Redesigning a minibinder for a CoA-binding domain

The target is a CoA-binding domain-containing protein from Pseudomonadota, possibly just one domain of it. The site spans largely hydrophobic strands, neighbouring helices and the loops around them.

Target sequence: MSVLVHKGTRVLCQGFTGKQGTFHCQQALDYGTDIVGGVTPGKGGTHHLDRPVFDTVAEAAAAVRPDASVIYVPAPMAADAILEAAAAGIRLVVCITEGIPVADMLRVKALLPATTRLIGPNCPGITASGSWSASPRASRWPTCCASRRCCRPPPAS

Starting binder: GSNYSEEEYIEIAAVALAEEYEDEEEREEVADEFYEFYKKPGFKIKSMPDAFNLLLIFIVNVLP

Structure prediction before any mutation:
């Protein structure tokens, strides 16, 4: 199995000081996850959840050397956040943000380097290629998340 | 967010993880391990962010 991550993985949170970032990072910390810091532009030099906050992923990477990033950045900015993490050499990105425009995710797929693995987001399905007539449950899988054949398809086997 | 059941949210997250594996046996194994992790008490999944946060916790703390 390719090295996705390993125990002791250092996790950076983008969108760290927002409601979603706060709630979910606290849950992860309570479990023992190594959240080493977070990124919220304009709040660099502060602390949140007893972890340092940085203005950019590049600054965070230099300071806390994260292996992975989790993204709670609002939908209009999420694609840039994914690419920022990749540009900083982060090998695993988990993007949790909902509602990211399909065009933005197509840009991410075109530009994401092979050295960065991206899990998520659950983006809206490609309406033209996702079949407007298909069952609503089957057709709501984002293209970047799974092929329709991999997402709990109808019983066929 | 979406209006899925808790199980459906977890299913979406499990598939997202499995998609990162090329080998079908590995895909099945990792998805099964995530489901077993989810079954442990203490997780409340009411949205896709909840499910993906659980996935993050699983990936960084549980996967070998």
């Amino acid at each position: 199995m390719s090295v996705l991550v390993h125990k002791g993985t250092r996790v950076l949170c983008q969108g760290f000081t927002g409601k979603q970032g706060t709630f979910h990072c606290q849950q992860a910390l309570d479990y023992g996850t190594d959240i080493v810091g977070g990124v919220t532009p304009g709040k660099g030099g502060t602390h949140h959840l007893d972890r340092p906050v940085f203005d950019t992923v590049a600054e965070a990477a230099a300071a806390v050397r994260p292996d992975a990033s989790v993204i709670y950045v609002p939908a209009p900015m999420a694609a840039d956040a994914i690419l920022e993490a990749a540009a900083a050499g982060i090998r695993l990105v988990v993007c949790i943000t909902e509602g990211i425009p399909v065009a933005d995710m197509l840009r991410v797929k075109a530009l994401l380097p092979a050295t960065t693995r991206l899990i998520g987001p659950n983006c809206p399905g490609i309406t033209a290629s996702g079949s407007w007539s298909a069952s609503p449950r089957a057709s709501r899988w984002p293209t970047c998340c799974a092929s329709r054949r991999c997402c709990r398809p109808p019983p066929a086997s | 967010g979406s209006n899925y059941s808790e199980e459906e949210y977890i299913e979406i997250a499990a598939v997202a993880l499995a998609e990162e594996y090329e080998d079908e046996e590995e895909r099945e194994e990792v998805a099964d391990e995530f489901y077993e992790f989810y079954k442990k008490p203490g997780f409340k999944i009411k949205s896709m962010p909840d499910a993906f946060n659980l996935l993050l916790i699983f990936i960084v703390n549980v996967l070998p």

The binder has 64 residues and three helices. Each mutant is made from the current lead and compared with it, and every replacement is in the binder. All structures and effects on binding come from prediction, with nothing measured at the bench.

1. Q: Is the F37L mutant worth pursuing for binding? A: No, it is predicted to bind worse. The helix 2 leucine still meets target Y31, but the binder moves and its P49 leaves target E98. An aromatic ring may suit that tyrosine better.

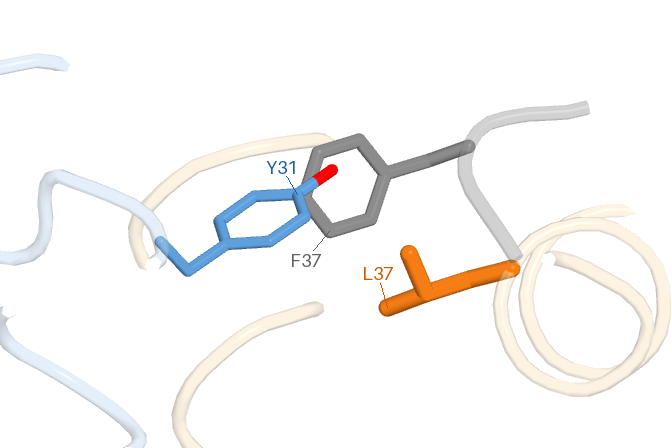
F37L beside target Y31, with the old side chain gray, the new one orange and target residues blue. Only one of the repeated predictions is pictured each time, with dashes for its possible hydrogen bonds; some don't hold up in repeat predictions, and the text doesn't count them.

2. Q: How would you characterise the impact of I57L on the bound state? A: It is destabilised in the model. In helix 3, isoleucine touches target A28 and Y31, while leucine keeps only A28. Binder N53 also loses its hydrogen bond to target H24's backbone, which may contribute.

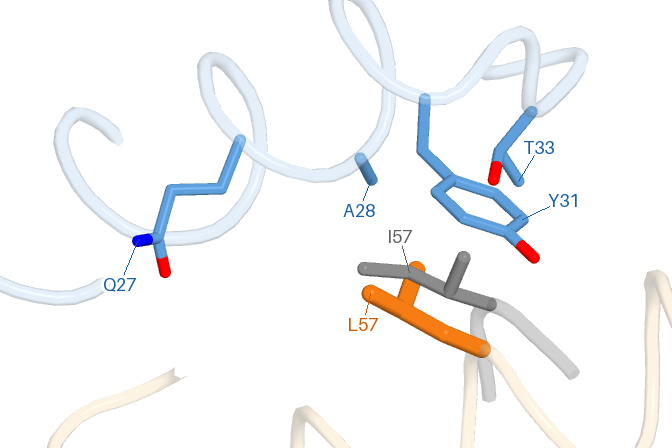
I57L with target Q27, A28, Y31 and T33.

3. Q: How does A16G+E26D look for binding? A: Poor; predicted binding deteriorates. Before and after, these positions only graze target I119 and M1 respectively, so contacts explain little. Glycine's flexibility could loosen helix 1.

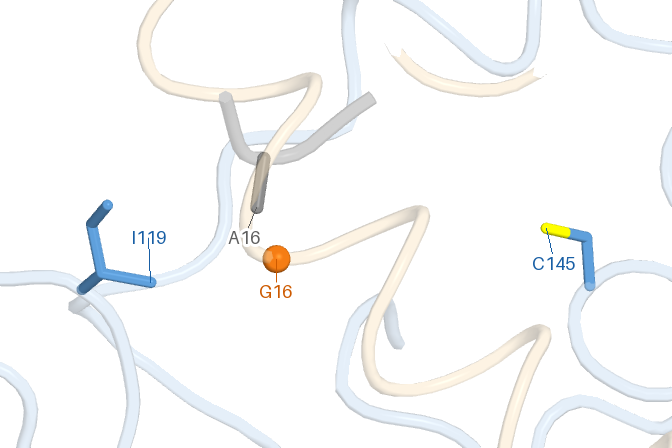
A16G with target I119 and C145.

4. Q: If we introduce N53F, should we expect the binder to improve? A: Yes, improvement is expected. The helix 3 asparagine gives up hydrogen bonds to target H24 and Y72, and phenylalanine lies against target H24, Q27 and A28. Covering this helix face with a ring seems to outweigh the polar bonds. N53F joins the lead.

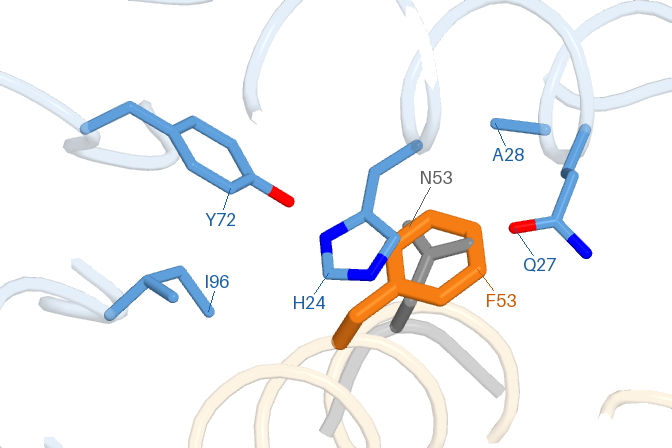
N53F with target H24, Q27, A28 and Y72.

5. Q: Verdict on A14N+N61Y? A: Highly detrimental, by prediction. No reliable bound arrangement emerges. A14 has no regular target partner in the lead, whereas N61 touches target Y31 and hydrogen-bonds to T33. Tyrosine may be too large there, though asparagine could also weaken helix 1.

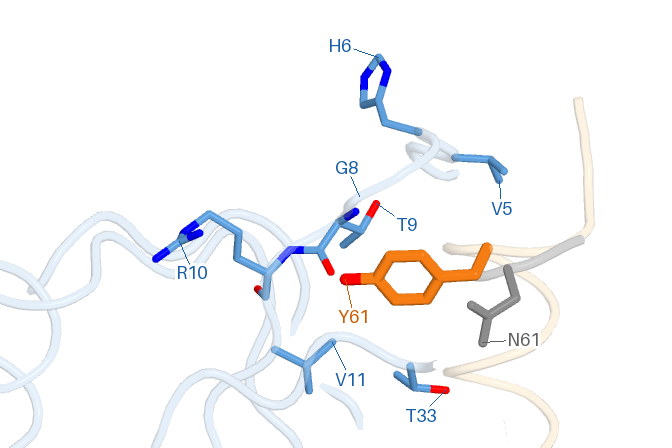
N61Y laid onto the earlier pose, near target T9, V11 and T33.

6. Q: Is E20H+P41E worth pursuing? A: Yes, it is predicted to bind better. In helix 1, histidine trades a salt bridge with target R117 for packing and a hydrogen bond. It keeps target I119 and also bonds to the L118 backbone, whose polar groups make strand edges useful partners. Position 41, in helix 2, stays against target Y31. Both replacements carry forward, with credit unresolved.

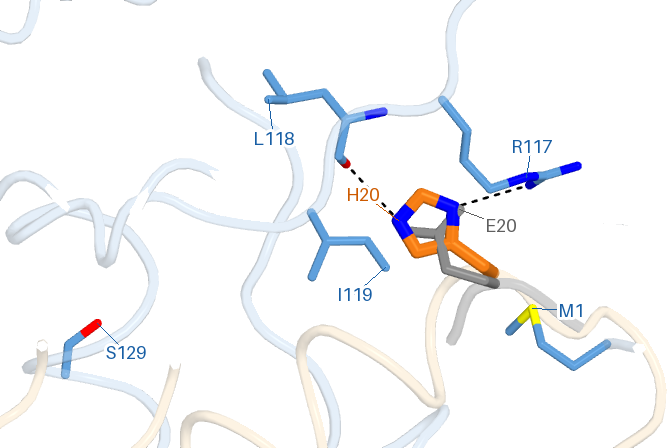
E20H with target R117, L118 and I119.

7. Q: What does A31L do to the bound state? A: Its modelled stability is essentially unaltered. Neither side chain makes lasting target contact from this helix 2 position, so the extra bulk apparently goes unused. The lead keeps alanine.

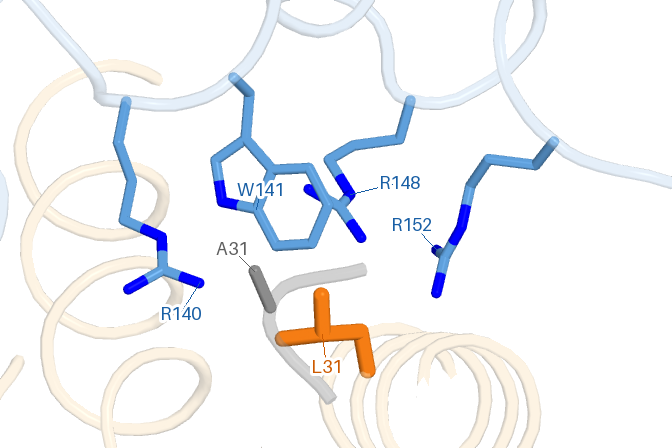
A31L near target R140, W141 and R148.

8. Q: How does Y21R+P64I look for binding? A: Very poor; predicted binding drops sharply. Loop position 21 stays clear of the target, and the terminal isoleucine just brushes target K7, T9 and L92. Binder H20 loses its bond to the target L118 backbone, perhaps because its neighbour has changed.

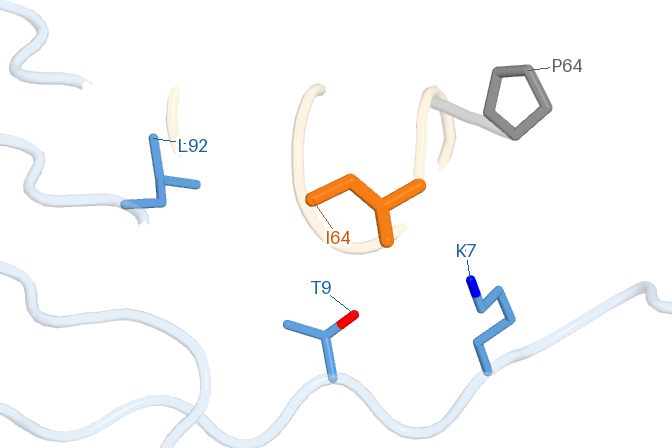
P64I with target K7, T9 and L92.

9. Q: Should we expect D50T+F53M to improve the binder? A: No, expect a steep decline. Threonine preserves the hydrogen bond from helix 3 to target H24. Methionine reaches target V70 and Y72 but abandons Q27, while binder L56 loses target V94. A flexible chain may be a poor substitute for the ring, though D50T could share the blame.

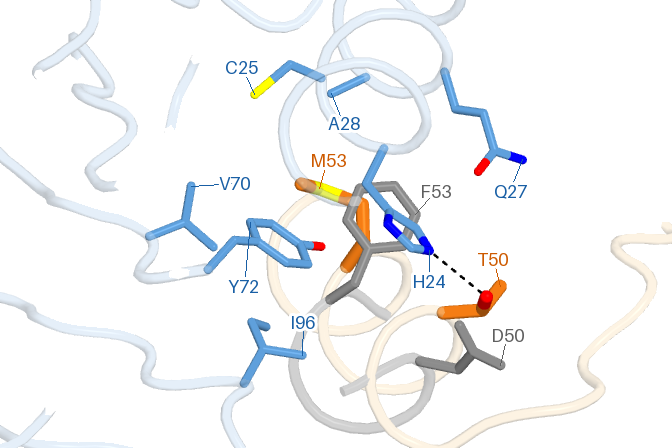
D50T+F53M with target H24, Q27, A28, V70 and Y72.

10. Q: Verdict on M48F+I57Y? A: Strongly detrimental in the prediction, which finds no trustworthy placement. In the lead, M48 meets target E98 and N122, and I57 meets target A28 and Y31. Either rigid ring could crowd this face of helix 3.

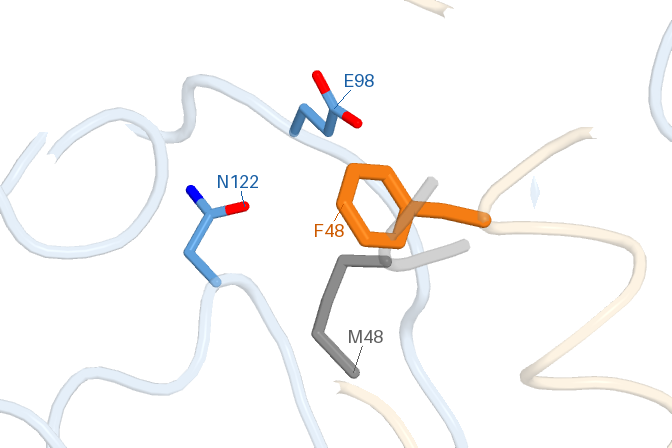
M48F with target E98 and N122.

11. Q: Is E28F+P49Q worth pursuing? A: Not for binding, which is computed to be about the same. Phenylalanine reaches from helix 2 to target R137 and W141. Glutamine keeps proline's partners, target Q20, I96 and E98, and adds a backbone hydrogen bond to E98. The added contacts bring no evident gain, and the lead stands.

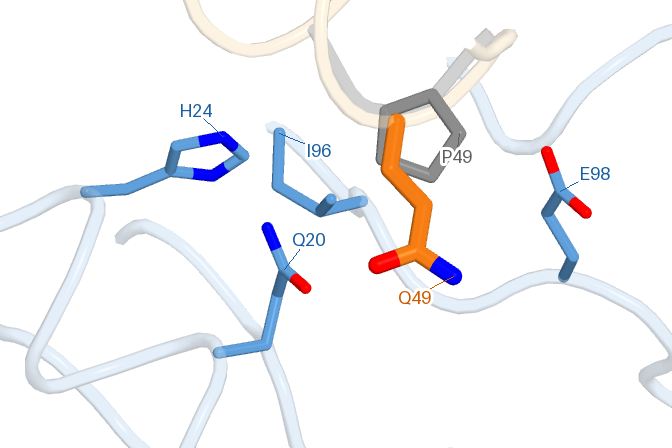
P49Q with target Q20, I96 and E98.

12. Q: How does F43M+F53Y affect the bound state? A: It is practically unaltered in the model. Tyrosine keeps the ring contacts and hydrogen-bonds to the backbone of target Q27 and A28, while loop residue 43 loses target Y31. Gain and loss may cancel, and neither replacement is kept.

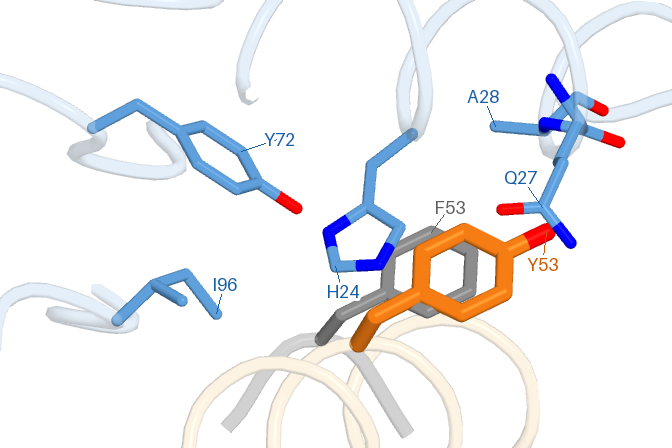
F53Y with target H24, Q27 and A28.

13. Q: How does N61H look for binding? A: Unremarkable, with predicted binding unchanged. Histidine retains the contact with target Y31 and the hydrogen bond to T33, apparently doing asparagine's job. The lead keeps N61.

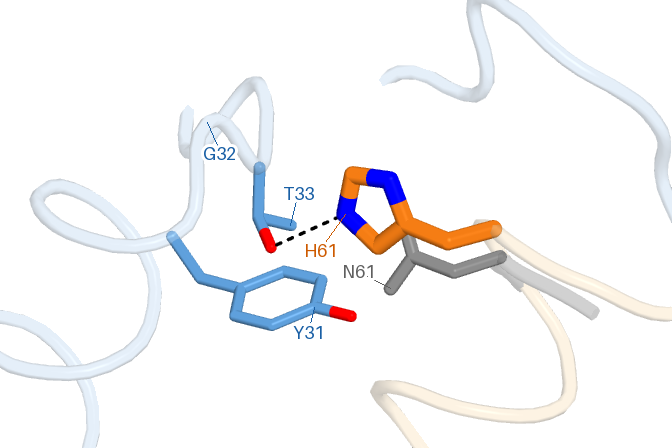
N61H with target Y31, G32 and T33.

14. Q: Would E8N+Y21T be expected to improve the binder? A: No, expect a decline. Neither position, in helix 1 or the following loop, holds the target before or after, and binder E22 even gains a salt bridge to target R117. The contacts leave this result unexplained.

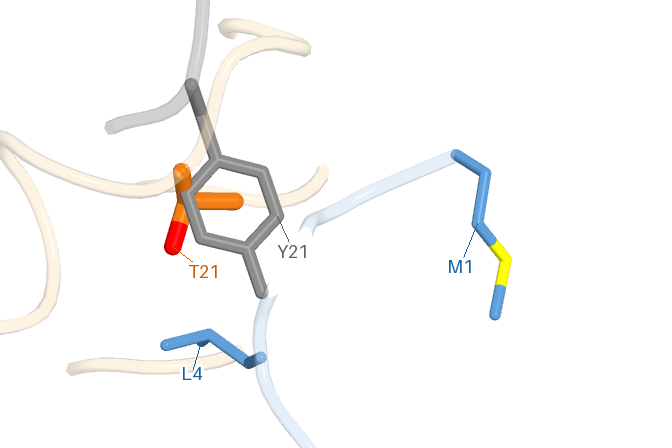
Y21T near target M1 and L4.

15. Q: Verdict on Y35F? A: Neutral, as predicted. Neither helix 2 ring consistently touches the target, so the hydroxyl seems dispensable. The lead stays as it is.

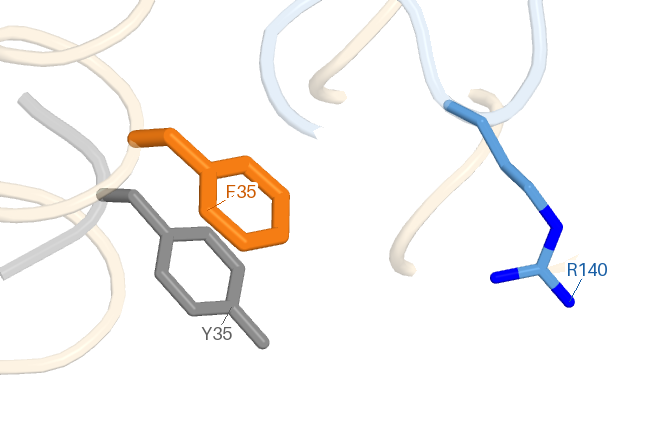
Y35F near target R140.

16. Q: Is Y9R+I57L worth pursuing? A: Yes, it is predicted to bind better. Position 9, in helix 1, has no stable target partner either way. Leucine again keeps target A28 and loses Y31, but binder E41 now hydrogen-bonds to that tyrosine. I57L fared worse alone, before F53, H20 and E41 arrived, so the new surroundings or R9 may make the difference. Both replacements enter the lead.

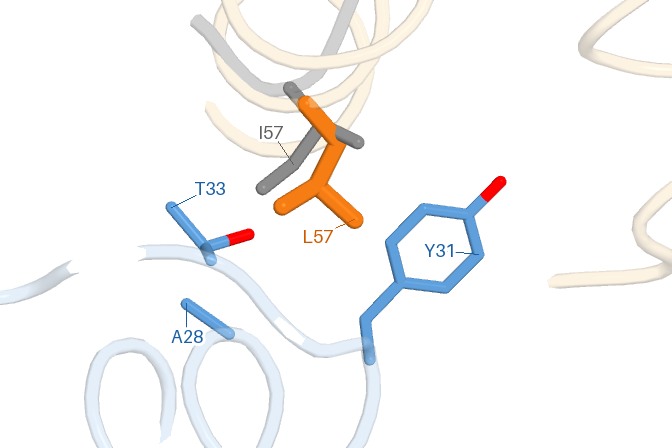
I57L with target A28, Y31 and T33.

17. Q: How would you characterise the impact of P64Y? A: The bound state is computed to be about as stable. Unlike proline, the terminal tyrosine rests against target T9 and L92, but a mobile chain end may gain little from that. It is not kept.

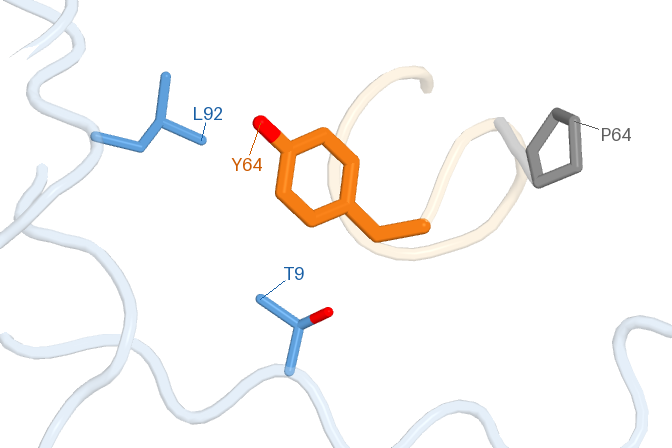
P64Y with target T9 and L92, the old binder laid onto the new pose.

18. Q: How does A16G+L57R look for binding? A: Very poor; modelled binding falls steeply. Glycine only skims target I119, and arginine leaves target A28 for Y31. Binder H20 loses its hydrogen bond to target R117, and binder L56 loses target V94. A long, charged side chain probably fits badly by A28, although glycine may also hurt.

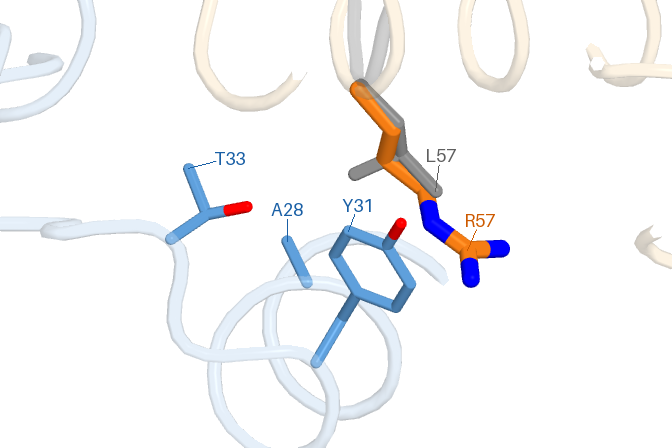
L57R with target A28, Y31 and T33.

19. Q: If we introduce E22D+N61H, should we expect improvement? A: No, expect no meaningful change. The loop aspartate scarcely reaches target M1, and histidine again preserves the links to target Y31 and T33. Neither is adopted.

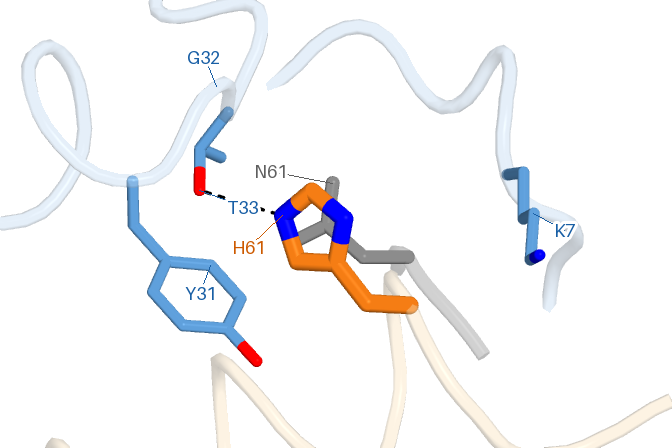
N61H with target Y31, G32 and T33.

The best design overall is mutant 16, carrying Y9R+E20H+P41E+N53F+I57L. It is predicted to bind far better than the start, through a confidently modelled interface.

Final binder: GSNYSEEERIEIAAVALAEHYEDEEEREEVADEFYEFYKKEGFKIKSMPDAFFLLLLFIVNVLP

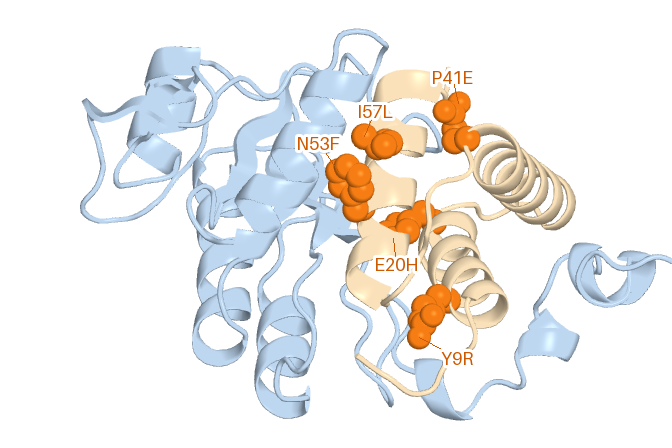
The final complex, with the target pale blue, the binder pale orange and the changed side chains as orange spheres.

So what does this target want? The predictions favor a largely hydrophobic helix 3, led by an aromatic ring at binder position 53 against target H24, Q27 and A28. Binder M48, P49, F52, L56 and V60 extend that surface from target E98 and N122 across to V94 and V11, though none was tested alone. Position 57 seems to suit a medium aliphatic side chain by target A28, with isoleucine or leucine depending on context. At 61, asparagine or histidine supplies a hydrogen bond to target T33.

Beyond that helix, the predictions favor keeping binder F37 against target Y31. They also favor the pairing of binder E41, beside that same tyrosine, with H20, which bonds to target R117 and the L118 backbone.

The replacements to avoid are glycine at 16, arginine or threonine at 21, phenylalanine at 48, methionine at 53, tyrosine or arginine at 57 and tyrosine at 61. All appear only in paired mutants, so each is a suspect rather than a proven cause. Extra contacts at the edges, such as target W141 or L92, bring no predicted gain in these mutants.